# Shaping a minibinder for a Bradyrhizobium helix-turn-helix protein

The starting design is a 91-residue minibinder that rests its fourth and fifth helices against its target, an HTH cro/C1-type domain-containing protein from Bradyrhizobium. Every structure and binding outcome described here is computed, not measured.

Target: MIDTAIGARIRGLRLHNGLTQQFLADELDVSFQQIQKYERGVNQLSPTRLLRLAAIFGVSTSVLLGEKPRTSSNRLPELLIADLDKPAIKMFEAYQKLKDRRLRKQISALVQGIAASQ

Starting design: SDRAFMRALVRALRRLPPGELSRRELRRALGRMPRAARRALRLLARGAPRHQRLFAEAVRRAPGVSRDERFRIYALGNALVAVVREELARQ

In silico complex, binder last:
Amino acid sequence: MIDTAIGARIRGLRLHNGLTQQFLADELDVSFQQIQKYERGVNQLSPTRLLRLAAIFGVSTSVLLGEKPRTSSNRLPELLIADLDKPAIKMFEAYQKLKDRRLRKQISALVQGIAASQ
Amino acid sequence: SDRAFMRALVRALRRLPPGELSRRELRRALGRMPRAARRALRLLARGAPRHQRLFAEAVRRAPGVSRDERFRIYALGNALVAVVREELARQ
């Protein structure tokens, strides 16, 4: 059975980290086409390759498997980041660069207010 | 530069003793890290994806390192980032 959810998380984390499919192919010692198949959920991912992907991305294997992060913090959970599209990731990155706490609160409130009116 | 900080971190991680390090050993290693390597760990602890990419690139480009050694370096870096995050959370 194809596991498209894990494949989507691999693609999401790869894009989030700005890595190419060729980079992952080289690190896992597999073909470029094999990485494409993993991301589409066409091929099964061995436990070793799953662990190595998690290490490259700096996340636990639970993130790739879809489990909720155990840490509670003000940071966006890594699982949610893995599911976000590229514009959402870029917006999150820009927000993290804001150092002024008052400005961060104002922007957060604006975005939340707009979202609530949908 | 952030790239230079990541290269310094990779060099420092390569010098760590073989085998699995305890939490106490990781804290001791963190305290002995060169300033540039500690800077890289603080950047990684913030969680910006750009910094994770730069670390991955520095590990991939490290000269004379087998693939298995690269994955040990990834694992050590990730463990030290977790220690840094825990210390920041207490402050």

Helix 4 runs from target His16 and Asn17 past target Phe23 to the acidic target residues Asp26 and Glu27. Helix 5 lays Phe71 and Tyr74 against target Ile56, with salt bridges around them.

Target residues are always marked as such; all others are the binder's. Each mutant is made from, and compared with, the template: the best design so far.

## Across helices 4 and 5

Problem: What follows from swapping loop residue Ala48 to Tyr, Arg60 to His in helix 4, and Tyr74 to Trp in helix 5?

Solution: The mutant is predicted to bind far worse. In the template, Arg60 forms salt bridges with target Asp26 and Glu27, Tyr74 hydrogen-bonds to that same glutamate, and Ala48 has no lasting contact. The mutant cannot be placed reliably, and no single swap can be blamed.

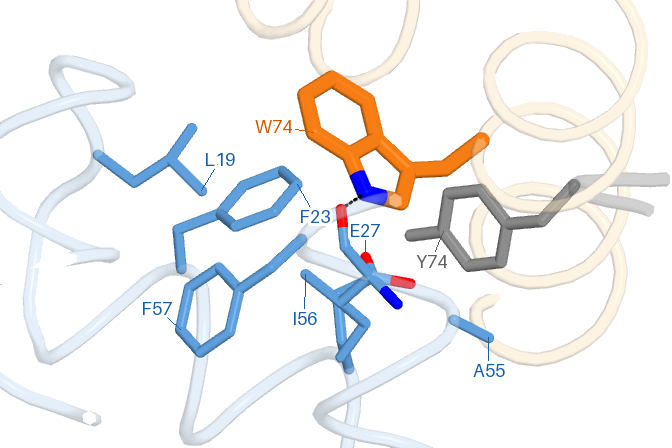
Tyr74 to Trp near target Glu27 and Ile56, with the old side chain gray, the new one orange and target residues blue. In every panel, a dashed line is a polar contact in that particular model; the description keeps to bonds found in a majority of the models.

Problem: How does the binder fare with loop residue Gly47 to Phe, plus Arg70 to Gln and Asn78 to Tyr in helix 5?

Solution: It comes out far behind in the prediction, with an uncertain pose. Gly47 has no regular partner, but Arg70 pairs with target Glu27 and Asn78 hydrogen-bonds to the backbone of target Ala55. Lost charge or added bulk could each contribute.

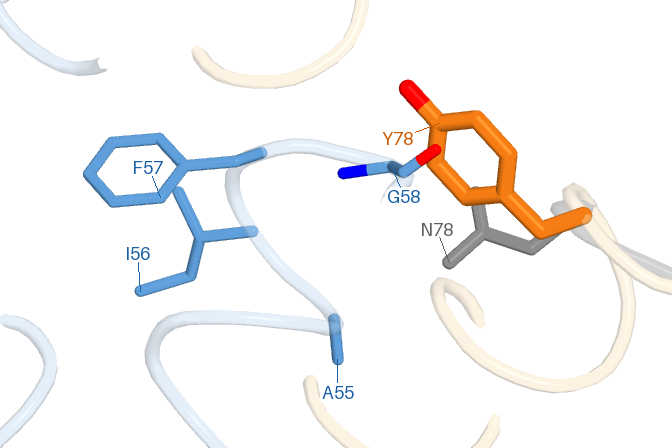
Asn78 to Tyr, overlaid on the template's pose near target Ala55 and Gly58.

Problem: What does Pro49 to Leu do in helix 4?

Solution: This swap is computed to be unfavorable. Proline rests against target His16 and Asn17, whereas the leucine mutant finds no dependable position. The compact, rigid ring may suit this spot or help shape the start of the helix.

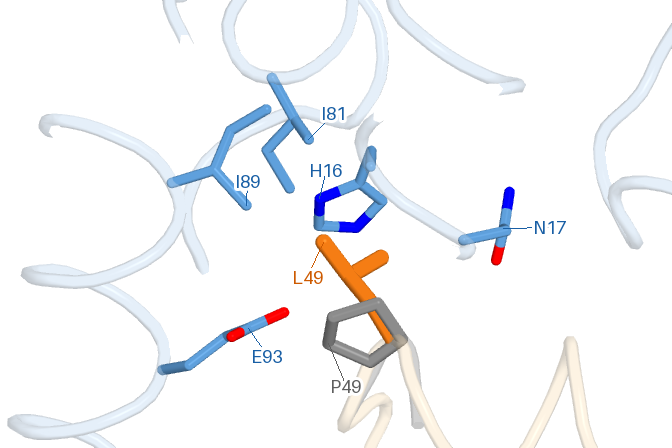
Pro49 to Leu, overlaid on the template's pose beside target His16 and Asn17.

Problem: What about Pro49 to Ser, with Ala45 to Trp in helix 3 and Arg67 to Ala in helix 5?

Solution: Predicted binding is much worse, and the docking is unclear. Ala45 has no persistent contact, but the other swaps remove the proline ring and an arginine that bonds to target Asp29 and the neighboring backbone. Their costs cannot be separated.

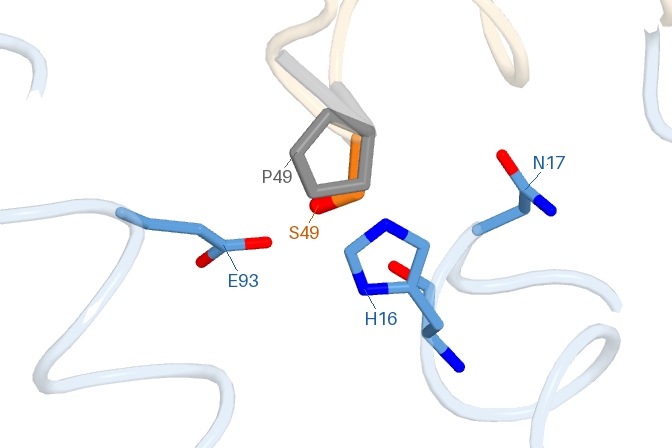
Pro49 to Ser, superimposed on the template's pose near target His16 and Asn17.

Problem: How does Tyr74 to Glu compare on its own?

Solution: It falls far behind in the prediction, with no trustworthy pose. Besides bonding to target Glu27, tyrosine lies against target Ala55 and Ile56. Glutamate gives up the ring and would put negative charge beside an acid, probably a double penalty.

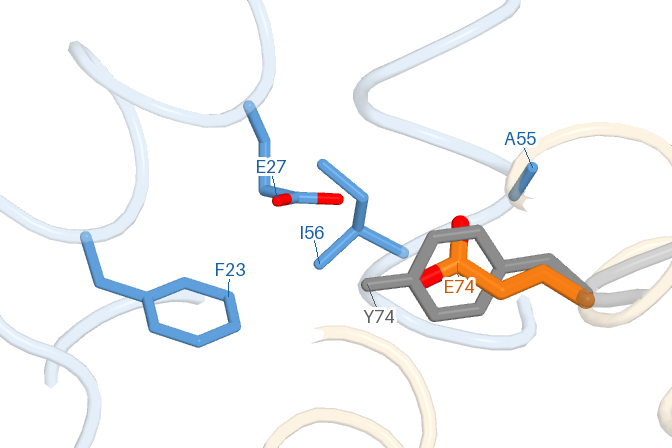
Tyr74 to Glu, overlaid on the template's pose near target Glu27, Ala55 and Ile56.

## The periphery and the polar contacts

Problem: What happens when Arg46 to Glu reverses a charge in helix 3?

Solution: The mutant is predicted to bind better and becomes the template. Neither side chain touches the target consistently, so the contacts do not explain the gain.

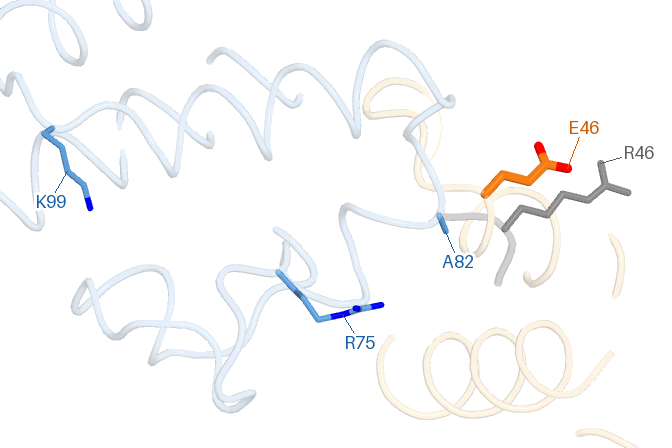
Arg46 to Glu, shown with target Arg75, Ala82 and Lys99.

Problem: What comes of combining loop residue Leu21 to Pro with Arg60 to His and Arg67 to Gln?

Solution: The mutant comes out ahead in the prediction, and all three swaps enter the template. Position 21 still has no stable contact. Position 60 keeps its packing against target Phe23 and trades a salt bridge with target Asp26 for a hydrogen bond to target Glu27. Position 67 gives up its bonds to target Asp29 and the target Asp26 backbone, instead hydrogen-bonding to target Arg52 and the target Glu27 backbone. Shorter polar groups may fit well here, though no swap earns the credit alone.

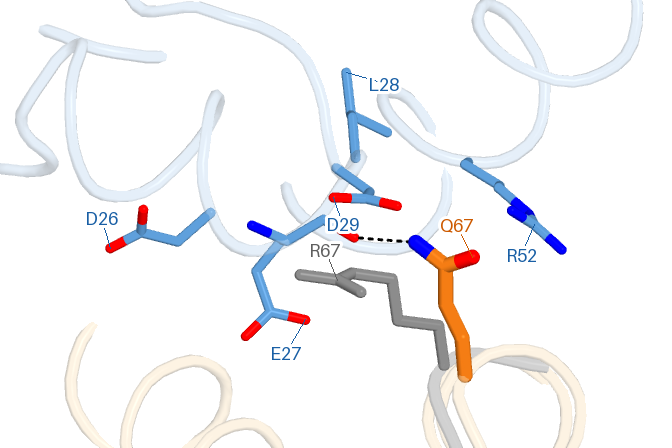
Arg67 to Gln among target Asp26, Glu27, Asp29 and Arg52.

Problem: What is the effect of Gln52 to Trp in helix 4?

Solution: The swap is computed to be unfavorable. Glutamine touches target Asn17 and Phe57 and hydrogen-bonds to the backbone of target Ile56. Tryptophan meets only target Gly58, suggesting that the slim amide fits where a broad ring cannot.

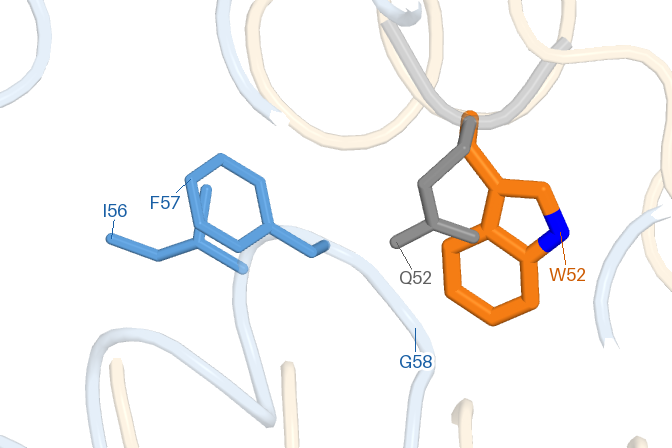
Gln52 to Trp near target Ile56, Phe57 and Gly58, with the template overlaid on the new pose.

## The patch around target Arg52 and Ile56

Problem: How do Gln52 to Ser and the helix 5 swaps Asp68 to Trp and Phe71 to Trp work out together?

Solution: This mutant is predicted to bind far worse and has no convincing placement. In the template, Asp68 pairs with target Arg52, while Phe71 nestles among target Glu27, Arg52 and Ile56. Lost charge, crowding and serine's short reach are all possible causes.

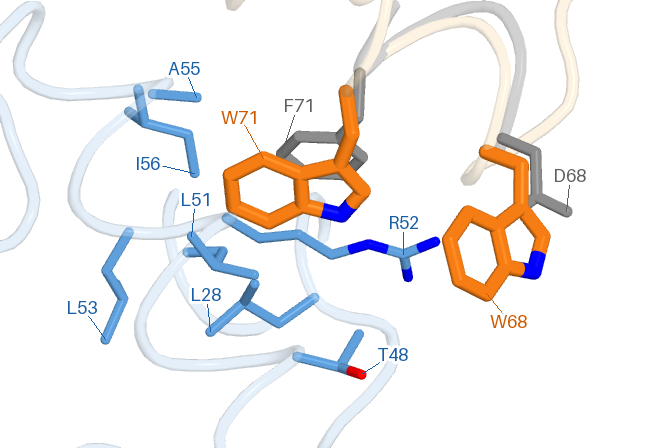
Phe71 to Trp and Asp68 to Trp, overlaid on the template's pose near target Leu28, Arg52 and Ile56.

Problem: What does Phe71 to Glu do alone?

Solution: It is computed to be strongly unfavorable. Glutamate forms a salt bridge with target Arg52, but Asp68 loses its own, and the packing against target Glu27 and Ile56 disappears. A relocated charge pair apparently cannot replace the ring.

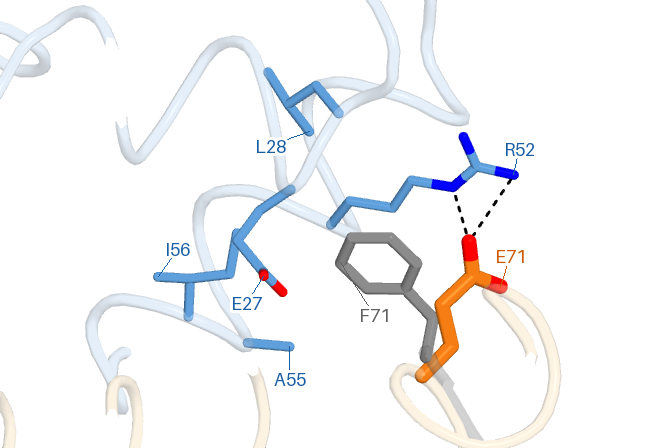
Phe71 to Glu beside target Glu27, Arg52 and Ile56.

Problem: And Phe71 to Leu, which keeps the position hydrophobic?

Solution: Leucine also comes out far behind in the prediction. Of the ring's partners it keeps only target Arg52, so size and shape seem to matter as well as hydrophobicity. Elsewhere, His60 and Gln67 gain some packing, while Arg85 comes close to the like-charged target Arg75.

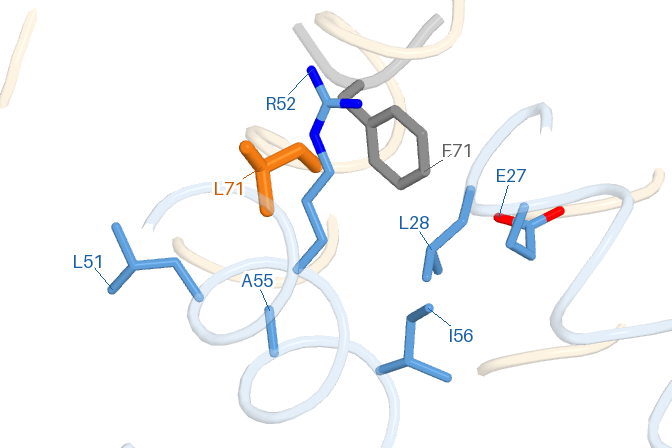
Phe71 to Leu among target Glu27, Leu28, Arg52 and Ile56.

## The edges of the interface

Problem: What results from Ala48 to His, in the loop before helix 4?

Solution: The mutant is predicted to bind better, and His48 joins the template. Neither residue makes a sustained contact. Gln67 gains packing against target Arg52, but the contacts show no direct link to the swap.

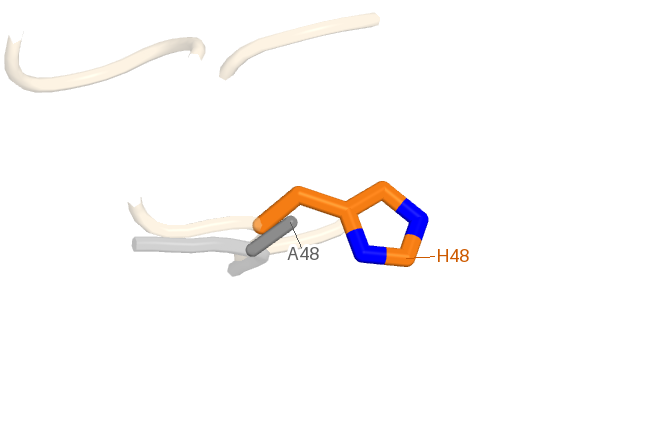
Ala48 to His, with the template overlaid on the new pose and no target residue near enough to draw.

Problem: How does lengthening an acid, Asp68 to Glu, affect the design?

Solution: Predicted binding is about the same, and the template keeps Asp68. Either acid pairs with target Arg52, so charge may matter more than length. Tyr74 loses its hydrogen bond to target Glu27 without evident net cost.

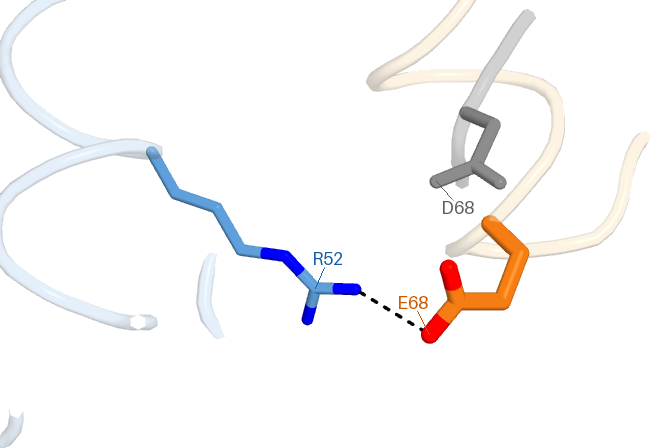
Asp68 to Glu beside target Arg52.

## Around target Glu27 and Ala55

Problem: What follows from Arg23 to Tyr in helix 2, together with Arg70 to Phe and Asn78 to Lys?

Solution: The combination is computed to be highly unfavorable, leaving the pose unresolved. Arg23 has no regular partner, but the other swaps again replace the groups that bond to target Glu27 and the target Ala55 backbone. Since positions 70 and 78 change together both times, their separate importance is unknown.

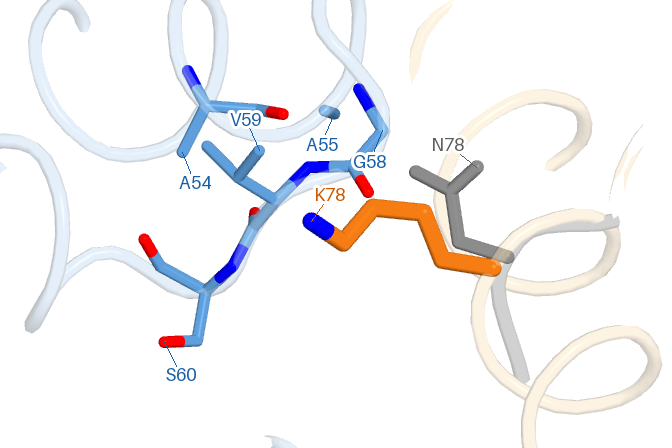
Asn78 to Lys, superimposed on the template's pose near target Ala54, Ala55 and Gly58.

Problem: Where do Arg23 to Lys, Gln67 to Ser and Tyr74 to Arg leave the design?

Solution: It lands far behind in the prediction. Position 23 stays uninvolved. Serine keeps the hydrogen bond to target Arg52 but loses those to the backbone of target Glu27 and Leu28. Arg74 retains tyrosine's packing partners and forms a salt bridge with target Glu27, yet Phe71 exchanges target Glu27 and Ile56 for target Ala55. The neighboring losses may outweigh the new charge pair.

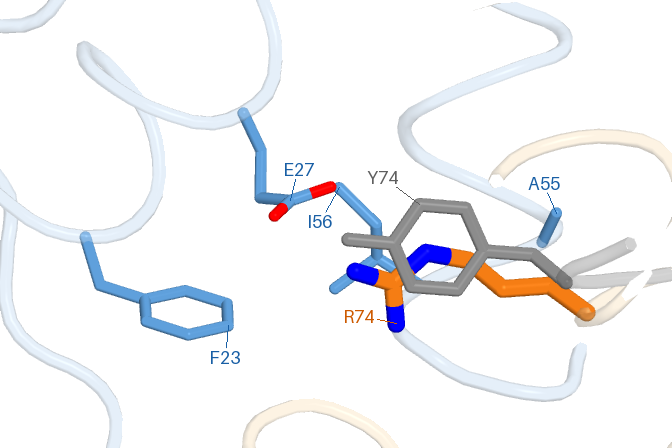
Tyr74 to Arg near target Phe23, Glu27, Ala55 and Ile56.

Problem: What is the result of Phe71 to Gly?

Solution: The mutant is predicted to bind much worse. The ring's packing vanishes, and glycine only grazes target Arg52. Asp68 loses its salt bridge and Gln67 rearranges its contacts, suggesting that phenylalanine also helps position its neighbors.

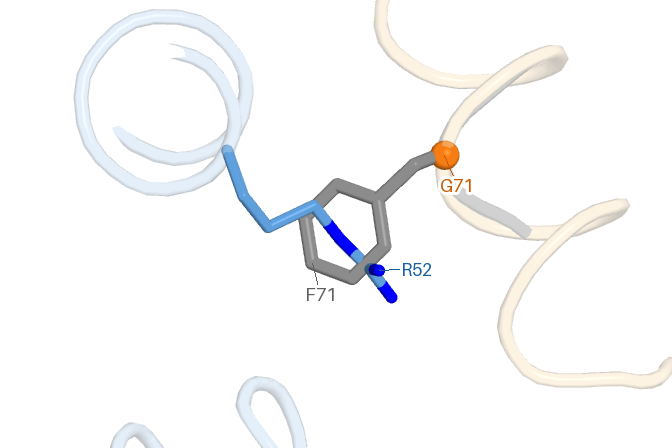
Phe71 to Gly near target Arg52, with the template overlaid on the new pose.

Problem: How does His60 to Asn fare in helix 4?

Solution: It comes out behind in the prediction. Both side chains touch target Phe23 and hydrogen-bond to target Glu27, so the contacts leave the difference unexplained. Histidine's ring may simply fit more snugly.

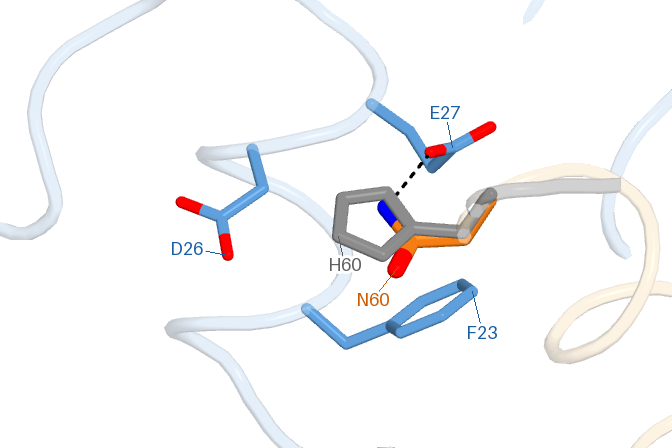
His60 to Asn beside target Phe23, Asp26 and Glu27.

Problem: What does Tyr74 to Trp do by itself?

Solution: The swap is computed to be strongly unfavorable, and no reliable pose emerges. The larger ring probably cannot reproduce tyrosine's fit among target Glu27, Ala55 and Ile56. This swap could therefore account for much of the first mutant's decline.

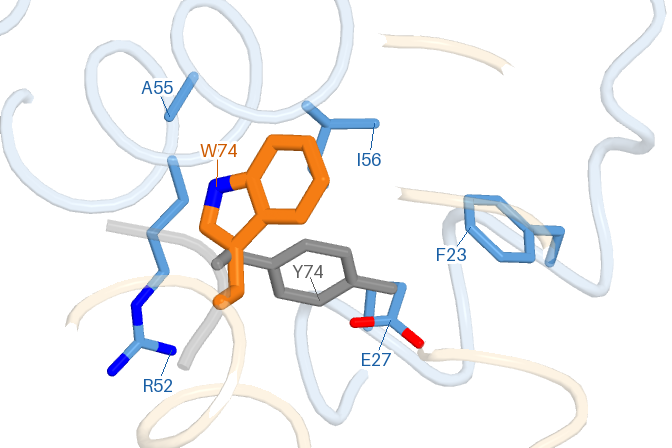
Tyr74 to Trp among target Glu27, Arg52, Ala55 and Ile56.

## The whole interface

The best design carries Leu21 to Pro, Arg46 to Glu, Ala48 to His, Arg60 to His and Arg67 to Gln. It is predicted to bind far better than the start, with a confidently modelled interface.

Final design: SDRAFMRALVRALRRLPPGEPSRRELRRALGRMPRAARRALRLLAEGHPRHQRLFAEAVHRAPGVSQDERFRIYALGNALVAVVREELARQ

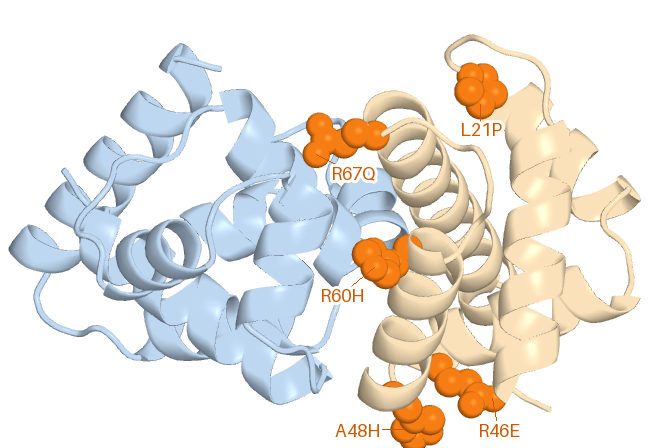
The final complex, with the target pale blue, the binder pale orange and side chains that differ from the start as orange spheres.

The predictions favor an aromatic center of Phe71 and Tyr74, covering target Ile56 and its neighbors. They disfavor smaller or acidic residues at 71, and glutamate or tryptophan at 74. Along helix 4, they prefer proline at 49 against target His16 and Asn17, a slender glutamine at 52 reaching the target backbone, and histidine over asparagine at 60 beside target Phe23.

Around that center, the favored pattern is polar: Gln67 linking the target backbone to target Arg52, and either acid at 68. Arg70 and Asn78 seem worth keeping, although their evidence, like that for Gln67, comes from combined swaps. Outside the contact surface, Glu46 and His48 are favored for reasons that remain unclear. Above all, the predictions argue against giving up well-fitted aromatic packing for a new salt bridge.